# Binding a strand edge and helical patch on a PaaI family thioesterase

An exposed β-strand edge offers backbone hydrogen bonds to any partner strand, but water can satisfy those groups too. A binder has to pair with the edge while also fitting the side chains around it. On this target, a PaaI family thioesterase from an unclassified Actibacterium, the edge lies next to a largely nonpolar helical surface. All structures and binding outcomes described here were computed, and none has been measured.

Target sequence: MTEQTLTPSTRQRIEQSFAAQGLMQSMSARLENLAPGHCSLAAPVQPAFSQQHGFAHAAATFALGDNACGYAALSLLDDQHDVLTSEMKIHLLAPAQGVELVSRGEVIRPGRRLIITRADVHARDAEGRETHVATLLGTIIPMRLK

Starting minibinder, 65 residues: SLEELLLRVLAQALDRNPISMTVNFFYKDGKLTEAFVQFRTADGKIITFILTEDGVEVISEEEEQ

In silico complex, binder last:
């Protein structure tokens, strides 16, 4: 099923893009799952972040959510397109307390001009229990490469 | 970089106890040139920022009804 798996070239392109991102590197973020229209990212909650509760939560949550949405959208496009975020809204639901943040992004509505996406971010504790800390809704624009 | 601008905005918002935020991104030739950021605080304020390569500027700070 084409919807259940990515082509190897699409997977490689997204993995290379993710590996090259400075912000994702600085957060020690990883790609946890990648499938057509879906992307999950995870990053550890660093000790300094937990001492400054709001900053680490909001910044990391937004970055992980926005990137999960972008890669979820990119997974549905050919190698002639990249993506840009036009608009992203975040609702902060709970403090990010735990050892990891996990962002699960998905395409809600594919389209040629606009791709509508959502992401949900959870904080995972040492026992693997998850608390929903944010939800995002965003508009992603396909950009044709020259 | 976009990430640096986002971190600066979110850092400024932390002391205001935000409950939601919307970012609108504007590009020229595929390069981010501006972002409009509006966030809502738990105490009922609406704060709007503009981000450019030159920095961050508060455009408005208003009370919700």

The binder's first strand began paired with the target's edge, with binder I19, M21, V23 and F25 making backbone hydrogen bonds to target L92, I90, M88 and S86, respectively. Binder L6, L7, L10 and L14, on its first helix, lay against the patch formed by target F55, A58, A59 and F62. Each design was made from the running best and compared with it. All mutations are in the binder.

## The paired strand and its neighboring helix

Bearing the Y27->Q mutation, the binder was predicted to bind the target far less strongly. At the end of the binder's first strand, Y27 had rested on target L84 and T85 and hydrogen-bonded to the T85 backbone. Glutamine kept only the L84 contact, and the binder's helix also shifted, with L7 and L10 leaving target A59. Glutamine can donate a hydrogen bond, but it probably lacked the reach and broad ring that suited tyrosine to this spot. Y27 was retained.

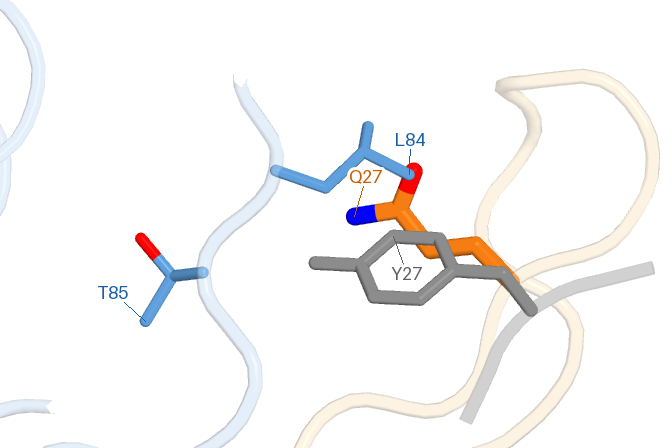
Y27->Q beside target L84 and T85, with the old side chain in gray, the new one in orange and target residues in blue. The close-ups each come from a single predicted structure, whose polar contacts are dashed; a bond that most other predictions lack is treated as absent in the text.

What the combination of E3->L, L6->G, L14->A and F25->D did to predicted binding was reduce it. On the binder's helix, L3 gained a contact with target L23 and A14 still reached target F55, but G6 had no side chain to cover target F62. On its strand, D25 kept the backbone bond to target S86 while losing the phenylalanine's packing against target F62 and T85. Uncovering F62 from both helix and strand is a plausible cause, though no mutation was tested separately. The starting design remained the running best.

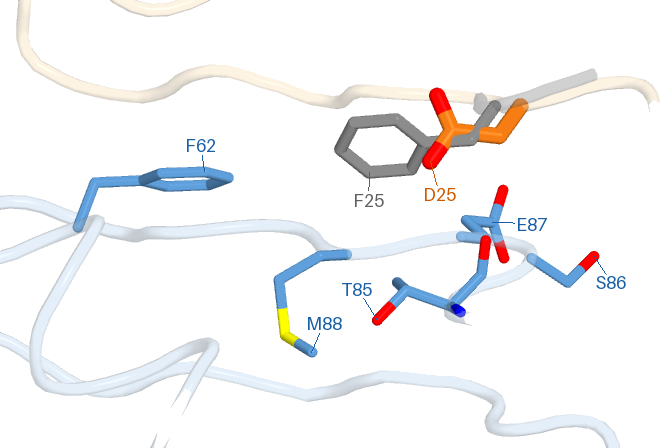
F25->D with target F62, T85, S86, E87 and M88.

As for M21->I, the binder ended up binding better in the prediction. Methionine at this strand position had touched target F62 and I90. Isoleucine kept the packing and backbone bond with I90 and gave up F62, which binder L10 now contacted, while binder L7 lost target A59. A β-branched side chain favors strand geometry, and the shorter residue may also have left room for the helix to settle on F62. M21->I was carried forward.

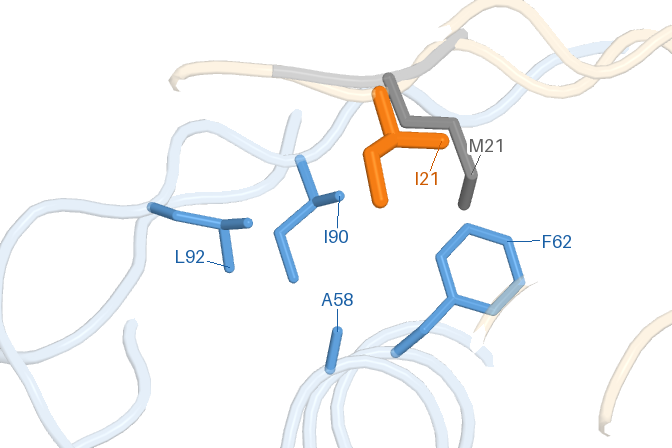
M21->I with target A58, F62, I90 and L92.

With L10->V, A13->R, I21->V and V23->I, the modelled binder held the target less firmly. Its strand contacts were preserved, V21 still meeting target I90 and I23 still meeting target F62 and M88. On its helix, V10 traded target A59 and F62 for F55, and R13 lost the alanine's marginal contact with target A58. Valine may have been too short at position 10, but the design did not isolate that effect, and it was set aside.

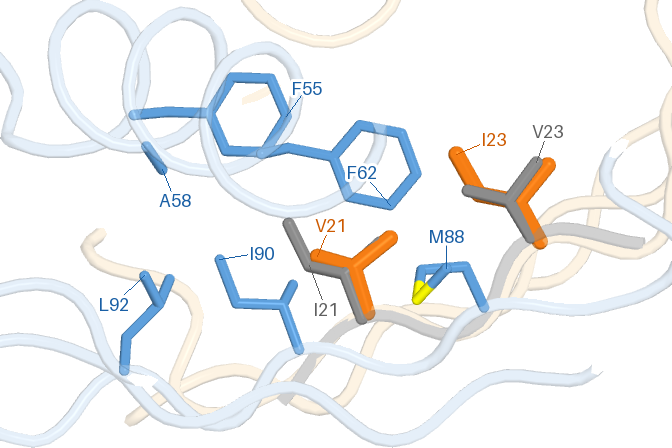
I21->V and V23->I with target F55, A58, F62, M88, I90 and L92.

## The helical patch and its rim

Against the running best, the E3->R variant tied on predicted affinity. E3, near the start of the binder's helix, had no steady target contact, and arginine only grazed target D66. Elsewhere, binder R40 came close to the similarly charged target K89. A glancing, exposed pairing of opposite charges is probably worth little, and the mutation was not kept at this stage.

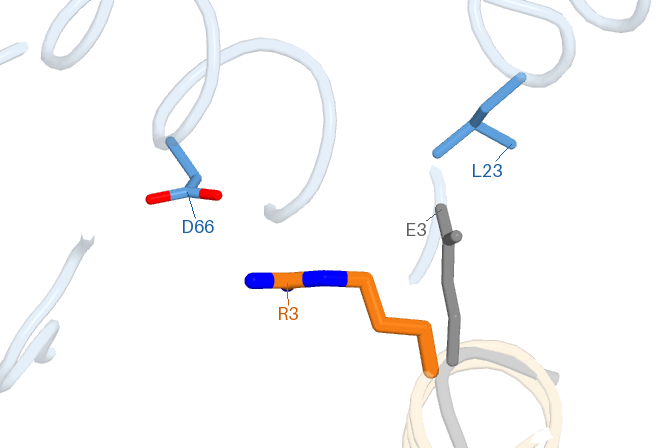
E3->R with target L23 and D66.

Bearing L10->I, the binder was expected to bind much less strongly. Leucine at this helix position had covered target A59 and F62, whereas isoleucine touched only F62, and binder L14 picked up target A58. Isoleucine branches closer to the backbone and may have fitted poorly with the helix seated as it was, although the contact changes were modest for so large a drop. The running best kept L10.

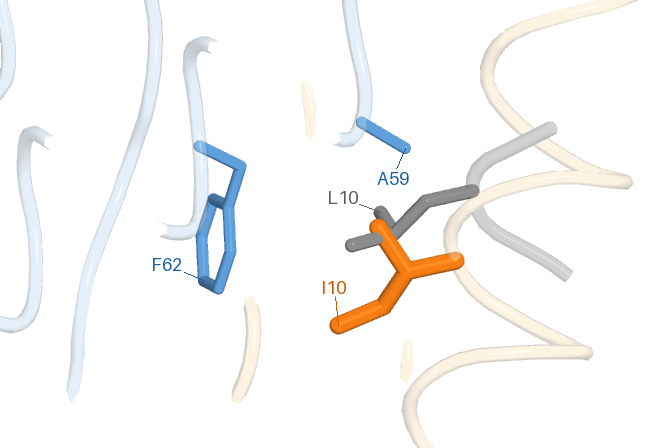
L10->I with target A59 and F62.

Together, A13->E, L14->S, I21->M and Y27->E lowered predicted binding. Binder E13 lay against target F55, and S14 exchanged faint contacts with target Q52 and F55 for one with H53. Binder M21 regained target F62, as did L6, while L10 and F25 lost it. Binder L7 returned to target A59, and E3 approached the like charge of target D66. Binder E27, like glutamine before it, kept target L84 but lost T85. The design was dropped, and its result fitted the earlier single mutations at 21 and 27 without showing which mattered more.

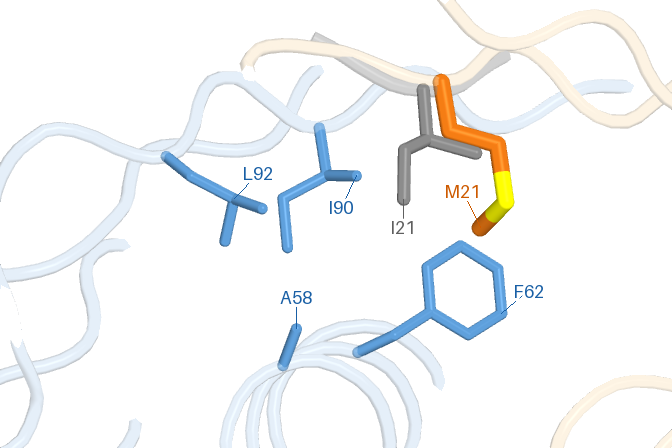
I21->M with target A58, F62, I90 and L92.

As for A13->E alone, the binder was computed to bind about as well as before. Alanine had brushed target A58, and glutamate brushed target F55 instead. This helix position seemed to sit on the rim, where a charged side chain could stay in water. A13 stayed in place.

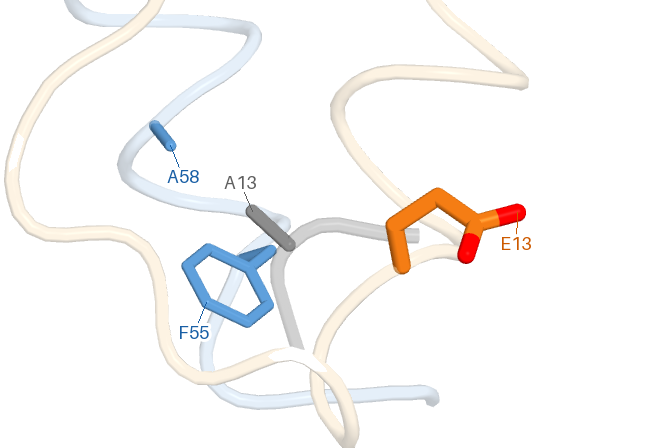
A13->E with target F55 and A58.

With L10->I, L14->E, P18->V and T22->N, the binder held the target more firmly in the model. Binder I10 now spanned target A58, A59 and F62. Binder L14 had only skimmed target Q52 and F55, but E14 lay against target H57 and hydrogen-bonded to the backbone of A58. A carboxylate suits the start of a helix, where backbone NH groups are often unpaired. Binder V18, in the loop, touched target L92 as lightly as proline had, and N22, on the strand, met target K89 where threonine had met E87.

Since L10->I alone had been strongly unfavorable, its effect evidently depended on the accompanying mutations. E14 may have reseated the helix so that isoleucine fitted, but this was not tested separately. All four mutations were carried forward.

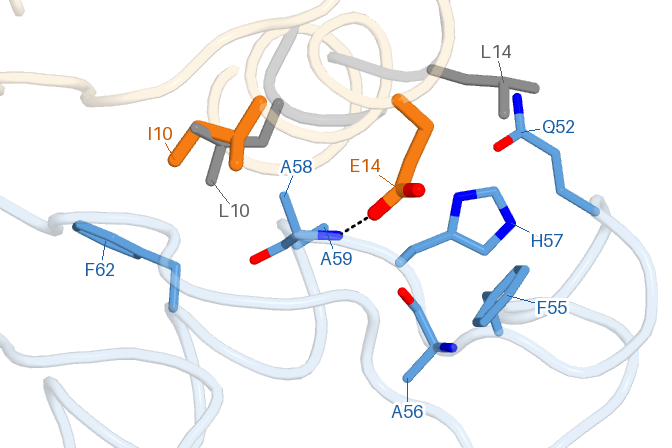
L10->I and L14->E with target Q52, F55, A56, H57, A58, A59 and F62.

## The strand's entry and the outer surface

Against the new running best, the I19->T variant came out level on predicted affinity. Both residues, at the start of the binder's first strand, made the same backbone hydrogen bond to target L92. Threonine is also β-branched, so it probably preserved the strand's shape despite its polarity. The mutation was not adopted here.

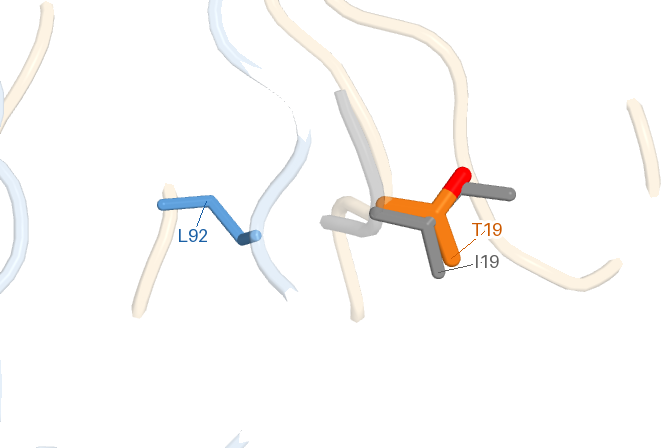
I19->T beside target L92.

Bearing K31->E, the binder was predicted to bind with essentially unchanged strength. Neither side chain at this position on its second strand made steady contact with the target, which probably explains why reversing the charge mattered so little. Binder E14 gained some packing against target A58, but the running best stayed the same.

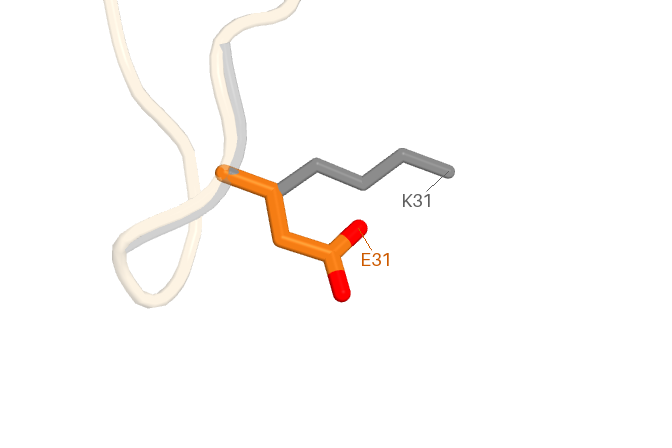
K31->E, with no target residue close enough to be drawn.

What E3->R, E4->L, I19->T and D54->E together did to computed binding was improve it. Binder R3 again grazed target D66, T19 kept the backbone bond to target L92, and R40 again approached target K89. Binder positions 4, in the helix, and 54, in a loop, had no steady target contact before or after. E3->R and I19->T had each been neutral alone, and the contacts did not explain the gain. All four mutations entered the running best.

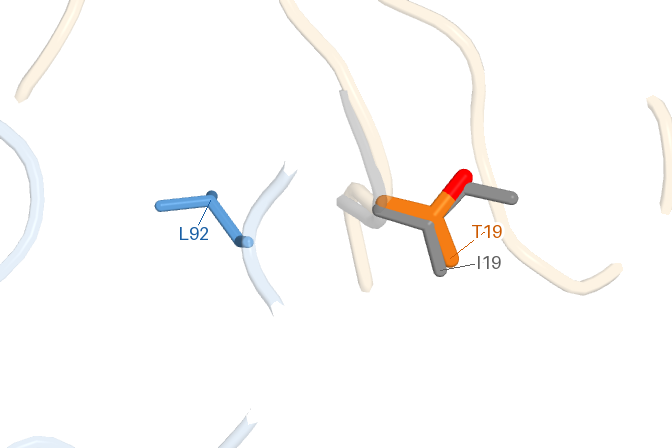
I19->T, one of this design's mutations, beside target L92.

As for E62->V, predicted binding ended up about where it had been. This position on the binder's fourth strand made no steady target contact as either residue, so the added nonpolar surface apparently had nothing on the target to cover. Binder E62 was kept.

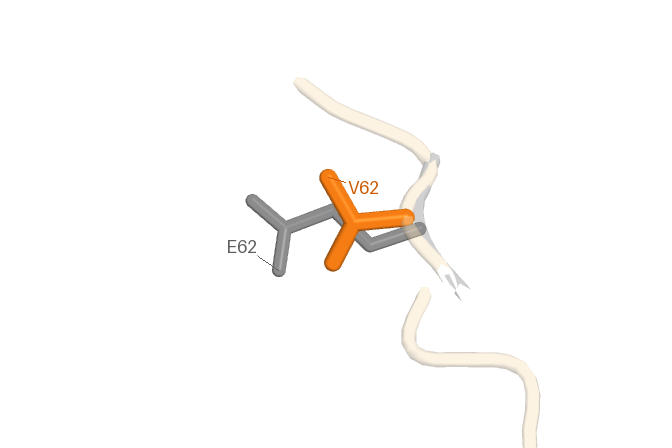
E62->V, which has no target residue near enough to show.

## Side chains along the strand and over target F62

With V18->P, S20->M, I21->F and Y27->K, the binder was modelled as holding the target far less firmly. Binder P18 packed more closely on target L92, M20 met target K89 where serine had met H91, and F21 reached L92 as well as target I90. Binder L6 and L32 gained target F62 and L84, respectively, and R40 moved away from K89.

However, binder K27 lost the packing and hydrogen bond at target T85, N22 lost a hydrogen bond to target E87, and F25 came off F62. The added contacts apparently could not offset these losses. Removing Y27 was a likely contributor, given the glutamine result, and the bulky F21 may have disturbed the strand. None of the mutations was kept.

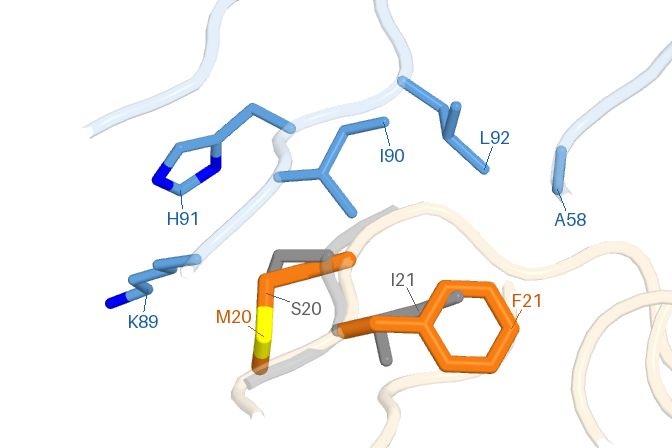
I21->F and S20->M with target A58, K89, I90, H91 and L92.

Against the running best, the F26->I variant drew even on expected affinity. Although it lay between binder F25 and Y27, position 26 had no steady target contact with either side chain. Strand side chains alternate in direction, so this one probably pointed away from the surface its neighbors covered. F26 was left as it was.

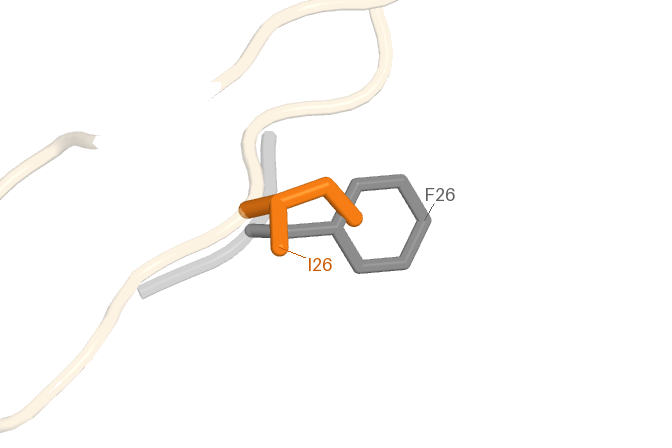
F26->I, with no target residue within drawing distance.

Bearing R3->K, L6->W, A13->P and V23->A, the binder was predicted to bind far less strongly. Binder K3 formed a salt bridge with target D66, and W6 packed on target F62, which leucine had only skimmed. Yet binder A23 kept just its backbone bond to target M88, and both it and I10 lost F62. Binder P13 traded a faint contact with target A58 for one with Q52. Proline may have distorted the helix, and tryptophan may have been a poor substitute for the lost packing, but these effects were not separated. The design was discarded.

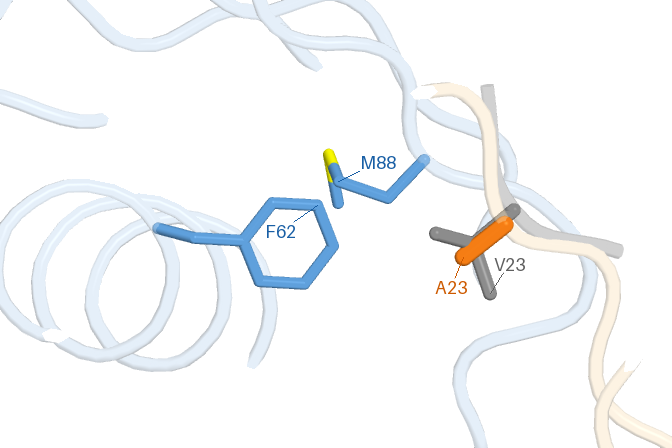
V23->A with target F62 and M88.

## The resulting interface

The best design overall carried E3->R, E4->L, L10->I, L14->E, P18->V, I19->T, M21->I, T22->N and D54->E. It was predicted to bind far better than the starting design, with a confidently modelled interface.

Final sequence: SLRLLLLRVIAQAEDRNVTSINVNFFYKDGKLTEAFVQFRTADGKIITFILTEEGVEVISEEEEQ

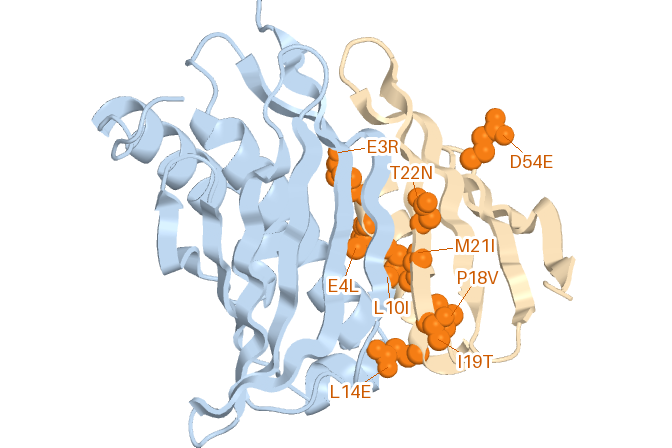
The final complex, with the target in pale blue, the binder in pale orange and side chains that differ from the start as orange spheres.

## What this target wants from a binder

The predictions favored a strand paired through binder positions 19, 21, 23 and 25 with target L92, I90, M88 and S86. Position 19 accepted either isoleucine or threonine, while 21 did better with isoleucine than methionine against target I90. The best design kept nonpolar V23 and F25 on target F62, and placed N22 where it could hydrogen-bond to target E87. Tyrosine was favored at binder 27, covering target L84 and T85 and bonding to the T85 backbone.

On the binder's helix, the predictions favored aliphatic side chains at 7 and 10, with L7 on target L23, F55 and A59 and I10 on target A58, A59 and F62. I10 was favored only in a combination that included E14, which finally hydrogen-bonded to the backbone of target H57 and A58.

The models argued against replacing binder Y27 with glutamine, glutamate or lysine, and against combinations that took binder 10, 23 or 25 off target F62. A salt bridge to target D66 did not rescue such a design, and single mutations at binder 3, 13, 26, 31 and 62 left predicted binding about the same.